Engineer: A lone tryptophan stands among the strand residues of this site, on the VOC domain of the putative glyoxylase CFP32 from Mycobacterium tuberculosis.

The target sequence is TLIWNELLTDKPDLALAFYEAVVGLTHSSMEIAAGQNYRVLKAGDAEVGGCMEPPMPGVPNHWHVYFAVDDADATAAKAAAAGGQVIAEPADIPSVGRFAVLSDPQGAIFSVLKP

The starting design, a 74-residue minibinder, is SIRGPASGLAAPIYISIKYAIRNGDLEELEEFLEILEGMEFDDFEDEEDRRAARENKEFFIRILRREIERRRRQ

A model of the two together, with the target as the first chain:
Amino acid sequence: TLIWNELLTDKPDLALAFYEAVVGLTHSSMEIAAGQNYRVLKAGDAEVGGCMEPPMPGVPNHWHVYFAVDDADATAAKAAAAGGQVIAEPADIPSVGRFAVLSDPQGAIFSVLKP
Amino acid sequence: SIRGPASGLAAPIYISIKYAIRNGDLEELEEFLEILEGMEFDDFEDEEDRRAARENKEFFIRILRREIERRRRQ
Repeated sequence: TLIWNELLTDKPDLALAFYEAVVGLTHSSMEIAAGQNYRVLKAGDAEVGGCMEPPMPGVPNHWHVYFAVDDADATAAKAAAAGGQVIAEPADIPSVGRFAVLSDPQGAIFSVLKP
Repeated sequence: SIRGPASGLAAPIYISIKYAIRNGDLEELEEFLEILEGMEFDDFEDEEDRRAARENKEFFIRILRREIERRRRQ
């Protein structure tokens, strides 16, 4: 199931104004360092995603999707067997769960998470 | 919650760490470590989210420090 959507963009303020005007997403901001904010995206009162600048240079603007799965290791194996790739092997992230980054056979990148 | 601010923030940081280890040089890793070390989570309203964000931060810092130390030994 699709559970979170992350917008990585070099211009968060401009991007979020666009998405508010076009699809009605609102947000709240949380300062996480001097001059750096993490923005939680909202559809009404529901938190549906996040937005931040990429921490590393050279990352193009994009949406990153996350799917909840029953077993991240099994899902990564299934993806590889089906012609996809495992970009980041399953690993336990504290307070989040078991997380992996995969790609489909055409190169679209996504993540899977078991809480 | 997997959809809370702490969980939402953790994923892109982890992906960026993996990217930086794969593609970055030592100076870039050290700069990323400084960014992580400077993060604060006082603006998170929920105490559980603040605790989780701090735990995630320490985990990520350990990963970067381990890799930086490994490269310094080469």

Analyst: All the structures and binding effects here are computed rather than measured, so they may be mistaken. Each round mutates the best design so far. Mutated residues are the binder's, and the residues they touch are the target's.

Engineer: What does M39→L do? This loop methionine rests on target I32.

Analyst: Predicted binding is about the same, so M39 stays. Leucine also reaches I32, apparently offering a similar nonpolar surface.

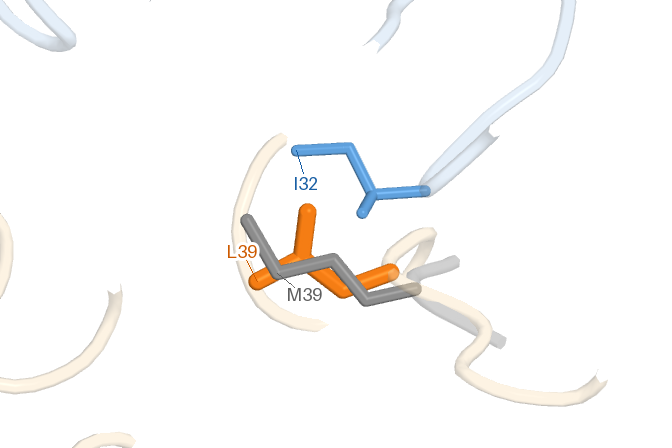
M39→L beside target I32, with the old side chain gray, the new one orange and target residues blue. The close-ups each come from a single predicted structure, whose polar contacts are dashed; some don't hold up in repeat predictions, and the text doesn't count them.

Engineer: And G8→Y, in helix 1? The glycine backbone hydrogen-bonds to target Y38.

Analyst: It is predicted to be tolerated, without a gain, and is not kept. Tyrosine preserves that bond, touches W4, Y38 and V40, and hydrogen-bonds to E47. Contacts lost elsewhere may offset these additions.

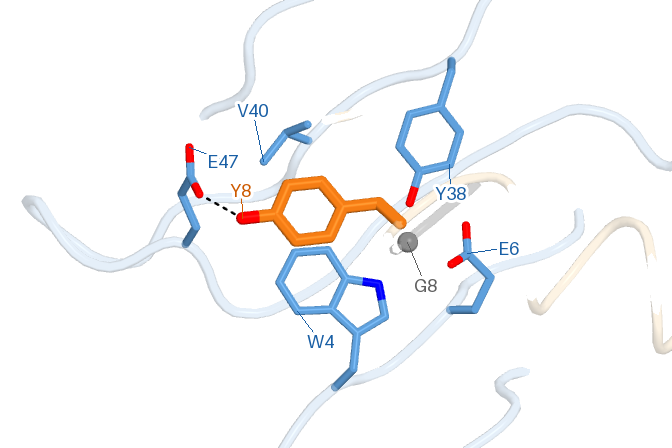
G8→Y among target W4, E6, Y38, V40 and E47.

Engineer: What about R3→K, where the loop arginine has no consistent partner?

Analyst: The design ranks about level, and R3 remains. Lysine lies against target W4, while binder G8 loses its bond to Y38.

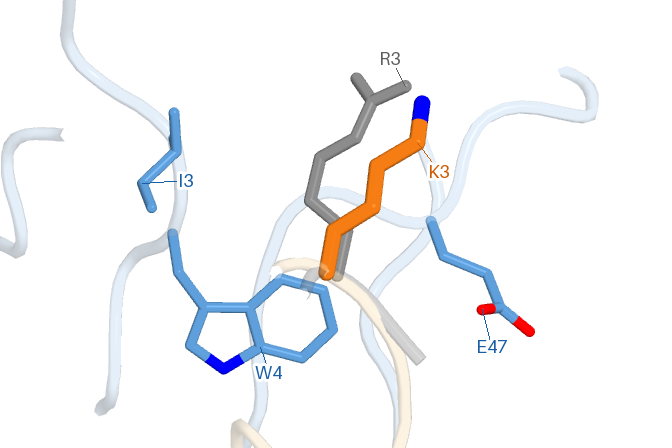
R3→K near target I3, W4 and E47.

Engineer: In helix 1, I15 touches target H64, F99 and V101. How does I15→T fare?

Analyst: The modelled interaction gets stronger, and T15 carries forward. Threonine retains only V101, so the contacts do not explain the gain. A smaller, more polar residue may suit the neighborhood of target H64, Y66 and S111.

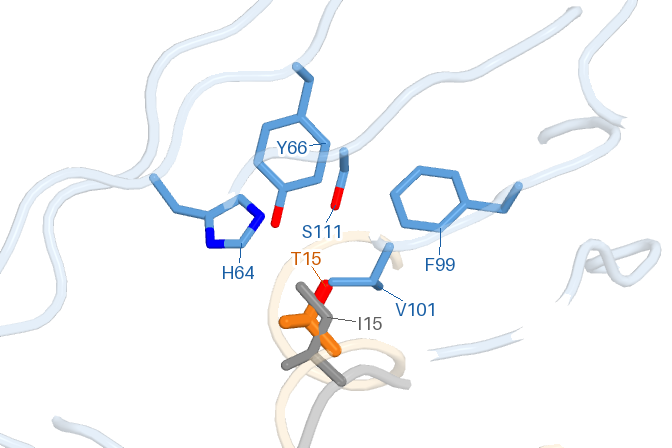
I15→T with target H64, Y66, F99, V101 and S111.

Engineer: Take Y14→F with F59→Y. Y14 contacts target I93 and F99, while F59, in helix 3, contacts I93 and P94.

Analyst: The pair ranks far worse and is dropped. The binder can no longer be placed reliably. One mutation removes a hydroxyl and the other adds one, but this round cannot separate their effects.

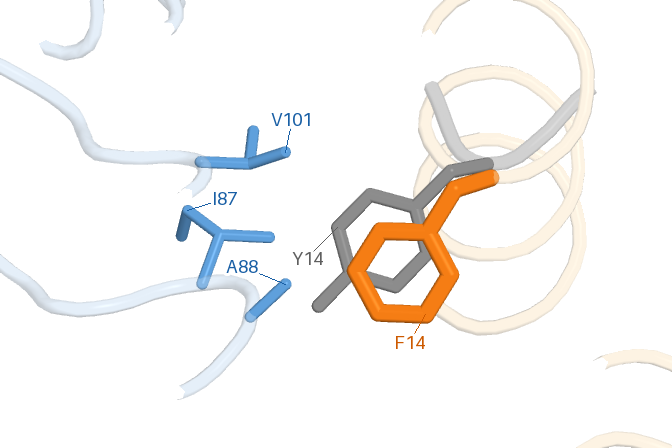
Y14→F near target I87, A88 and V101, with the old binder overlaid on the new pose.

Engineer: How about A11→M? This helix 1 alanine touches target Y66 and F99, and its backbone hydrogen-bonds to Y66.

Analyst: That is expected to be a stronger binder, and becomes the best design so far. Methionine still touches both rings and extends to W4, V96 and L113, probably filling hydrophobic space that alanine leaves empty.

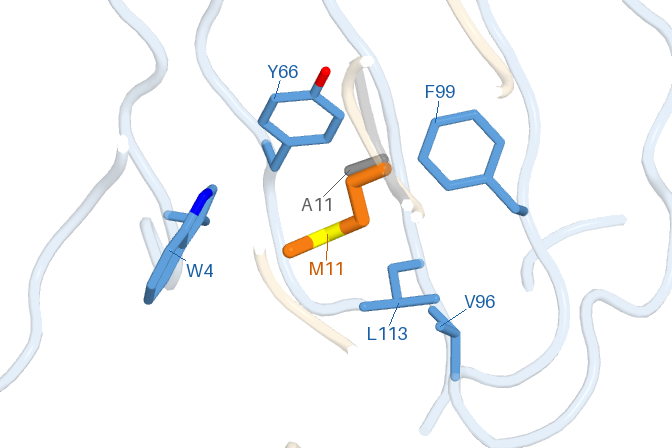
A11→M among target W4, Y66, V96, F99 and L113.

Engineer: Loop residue D43 touches target M30 and E31 and hydrogen-bonds to the E31 backbone. What follows from D43→S?

Analyst: The modelled interaction hardly changes, so D43 stays. Serine makes the same contacts, suggesting that they need no negative charge.

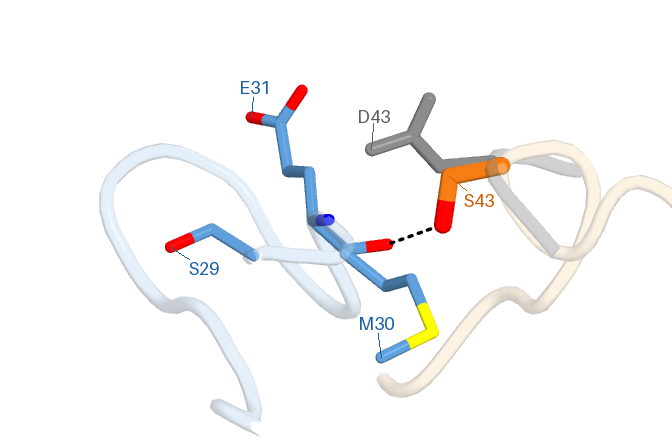
D43→S beside target S29, M30 and E31.

Engineer: And M11→I, where methionine spans target W4, Y66, V96, F99 and L113?

Analyst: Predicted binding is much weaker, and M11 is retained. Isoleucine loses W4 and L113. It is also hydrophobic, but its shorter, branched shape seems to lack the necessary reach.

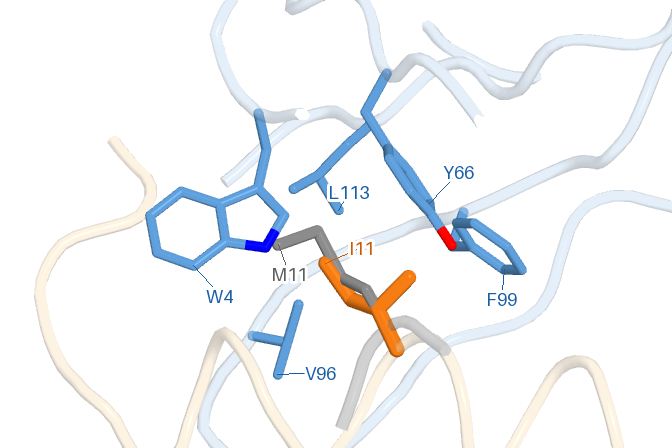
M11→I among target W4, Y66, V96, F99 and L113.

Engineer: Suppose Y14→F comes with I35→K. Y14 lies on target I93 and F99, and I35, in helix 2, on P55.

Analyst: They rank about even with the best design so far, and neither is kept. F14 holds both partners and adds A91, while K35 hydrogen-bonds to the P55 backbone. The Y14 hydroxyl looks dispensable, which casts suspicion on F59→Y in the earlier pair, though the background differs.

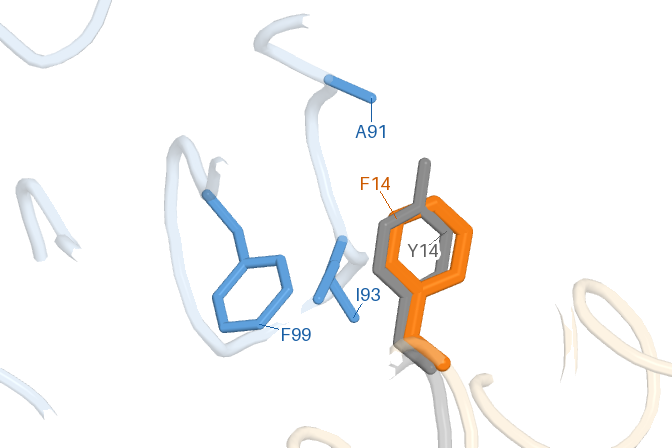
Y14→F against target A91, I93 and F99.

Engineer: What of P12→Y, F32→Y and N56→V? P12 contacts target E6 and M52, F32 contacts P55 and M56, and N56 grazes P94 and S95.

Analyst: The set is predicted to be severely damaging and is discarded. Y12 touches L8 and M52 and hydrogen-bonds to the E53 backbone, Y32 trades its packing for a bond to the P55 backbone, and V56 meets I93. The new bonds may not repay the disturbed packing, but no single mutation can be blamed.

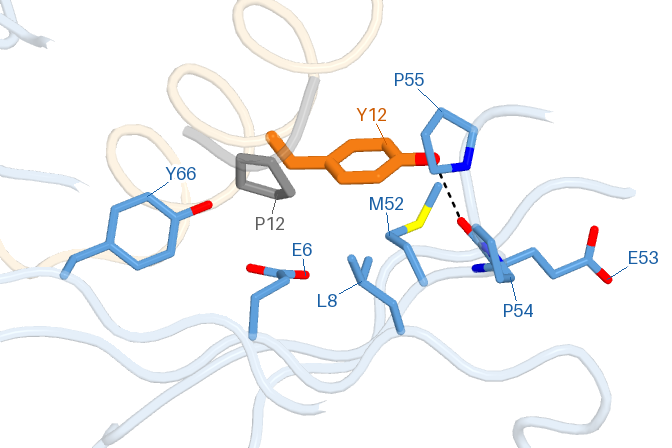
P12→Y with nearby target residues, including E6, L8, M52 and E53.

Engineer: Consider P5→F with M39→I. P5, in helix 1, sits on target M30, and M39 on I32.

Analyst: This is expected to be a much weaker binder, so neither carries forward. No dependable bound arrangement emerges. Replacing a compact, rigid proline with a bulky ring might disturb the fit, although M39→I could contribute.

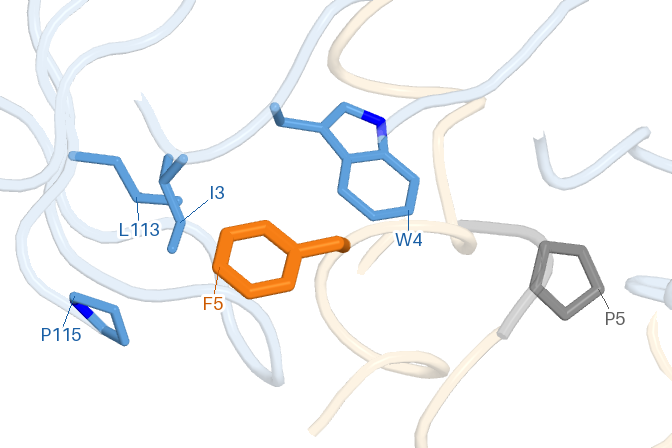
P5→F near target I3, W4, L113 and P115, with the old binder overlaid on the new pose.

Engineer: How do L9→W, E28→W and M39→F do together? L9 touches target Y38 and M52, E28 touches M56 and P57, and M39 touches I32.

Analyst: Predicted binding holds roughly steady, and none is adopted. W9 keeps only Y38, W28 keeps only M56, and F39 adds A33. The larger rings seem merely to redistribute contact.

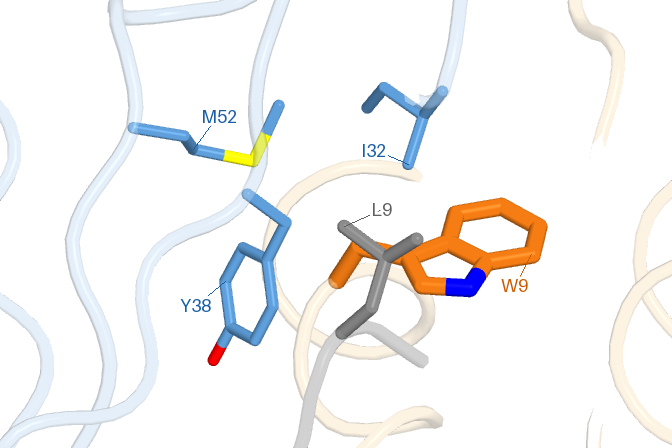
L9→W beside target I32, Y38 and M52.

Engineer: And E28→W with I35→F, both in helix 2? E28 meets target M56 and P57, and I35 meets P55.

Analyst: The pair is predicted to be tolerated but brings no advantage, so it is set aside. W28 retains both partners, while F35 shifts to Q36. Gains and losses elsewhere may cancel.

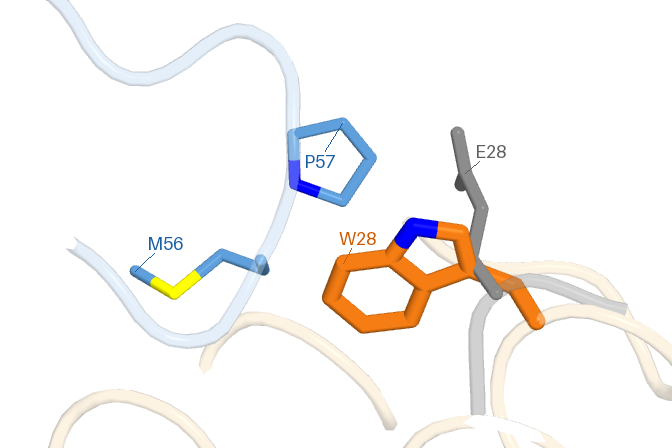
E28→W against target M56 and P57.

Engineer: What happens with Y19→L, D43→Y and F59→S? Y19 contacts target M56 and V59, D43 contacts M30 and E31, and F59 contacts P94.

Analyst: The modelled interaction gets far weaker, and all three are dropped. The binder's placement becomes uncertain. Both rounds that alter F59 end this way, hinting that it matters, though neither isolates it.

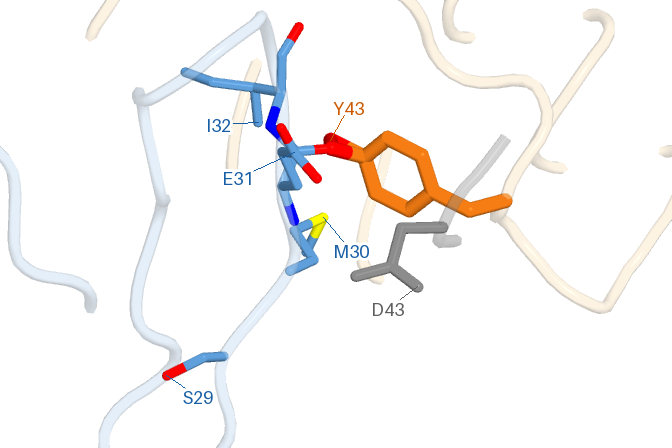
D43→Y near target S29, M30, E31 and I32.

Engineer: What about I35→F alone, replacing the isoleucine on target P55?

Analyst: It ranks slightly better and is kept. Phenylalanine now touches both Q36 and P55. Bridging them may explain the small gain, since alongside E28→W it reaches only Q36.

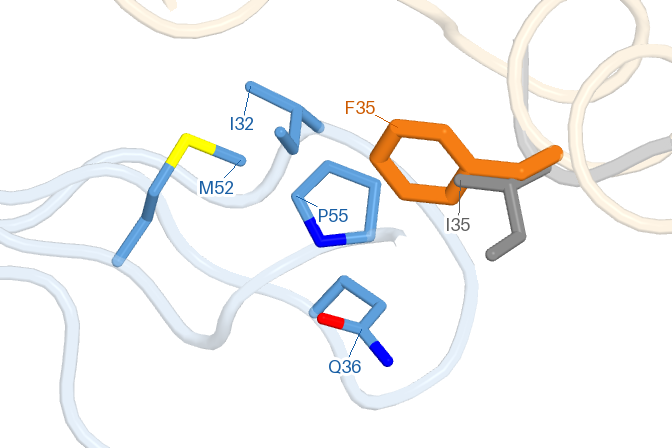
I35→F among target I32, Q36, M52 and P55.

Engineer: Loop residue F44 covers target M30 and I32. How does F44→K compare?

Analyst: Predicted binding is weaker, so F44 stays. Lysine keeps M30 but loses I32. A flexible, charged chain is probably a poorer cover for this nonpolar patch.

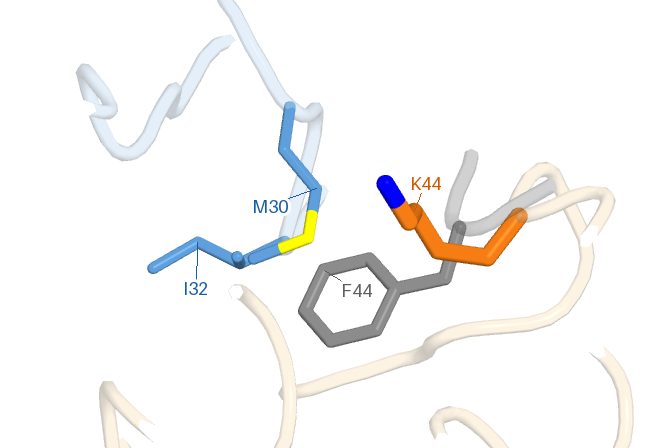
F44→K beside target M30 and I32.

Engineer: And F32→W with A52→Y? F32 rests on target P55 and M56, while A52, in helix 3, just brushes S95.

Analyst: They are predicted to be highly damaging and are left behind. There is no trustworthy pose to interpret. Either enlarged side chain could crowd a target loop.

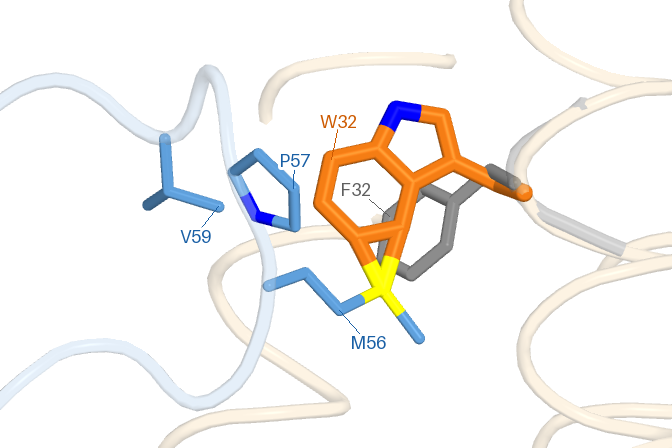
F32→W near target M56, P57 and V59, with the old binder overlaid on the new pose.

Engineer: Take G8→A, Y19→L and N23→F, all in helix 1. G8 hydrogen-bonds to target Y38, Y19 touches M56 and V59, and N23 has no regular partner.

Analyst: The combination is predicted to be advantageous, and all three carry forward. A8 keeps the backbone bond and nestles against W4 and Y38, L19 moves to I109, and F23 skims I87 and I109. Added nonpolar packing may help, but the credit belongs to the set.

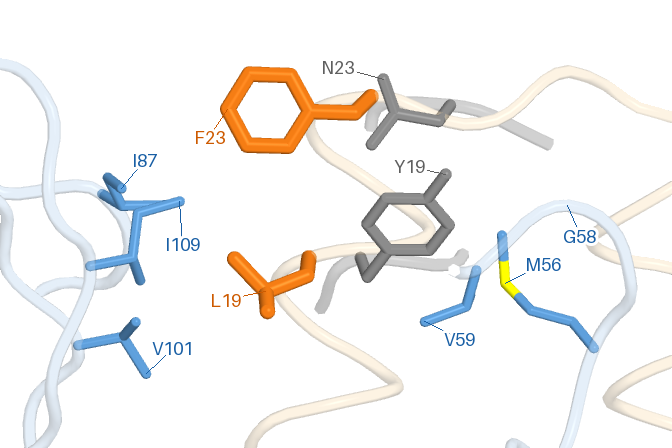
Y19→L and N23→F with target M56, G58, V59, I87, V101 and I109.

Engineer: What do S7→M and E28→S do? S7, in helix 1, hydrogen-bonds to the backbone of target S95, and E28 touches M56 and P57.

Analyst: Predicted binding is stronger, and both are kept. M7 lies against V96 and P115, S28 retains M56, and binder R3 takes over the bond to S95. The design may gain hydrophobic contact while keeping that backbone satisfied, though neither mutation is tested alone.

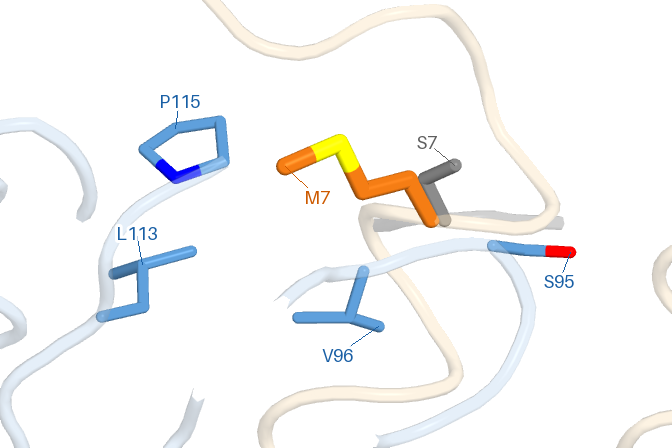
S7→M among target S95, V96, L113 and P115.

Engineer: Which design comes out best overall?

Analyst: The one carrying S7→M, G8→A, A11→M, I15→T, Y19→L, N23→F, E28→S and I35→F. It ranks far better than the start, with a confidently predicted interface.

Its sequence is SIRGPAMALAMPIYTSIKLAIRFGDLESLEEFLEFLEGMEFDDFEDEEDRRAARENKEFFIRILRREIERRRRQ

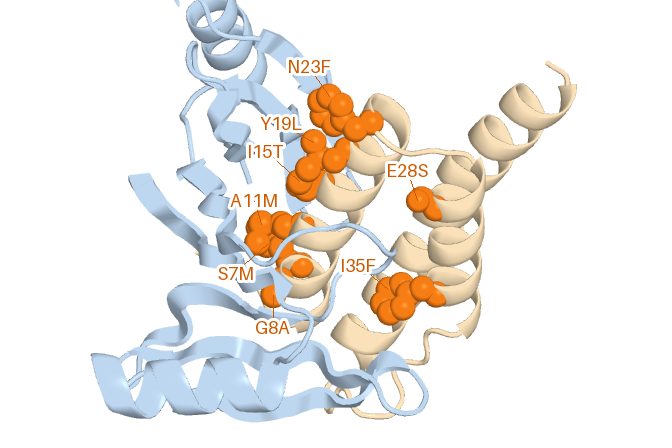
The whole final complex, with the target pale blue, the binder pale orange and side chains that differ from the start as orange spheres.

Engineer: So what does this target want from a binder?

Analyst: The predictions favor a largely nonpolar helix face across its strands. The clearest preference is a long, unbranched methionine at binder position 11, reaching target W4, Y66, V96, F99 and L113. Position 15 favors the smaller, polar threonine, which hydrogen-bonds to target S111 in the final model. Binder M7, A8 and L19 extend the packing, though their support comes from combined mutations, and either tyrosine or phenylalanine at 14 covers target I93 and F99.

Around that helix, the predictions favor phenylalanines: binder F32 and F35 at target P55, F44 over M30 and I32, and F59 against I93 and P94. They argue against isoleucine at 11 and lysine at 44 and, less certainly, against enlarging binder P5, P12 or F32 or replacing F59. Extra bulk or hydrogen bonds alone do not reliably improve predicted binding, so the shape of each side chain appears to matter as much as its chemistry.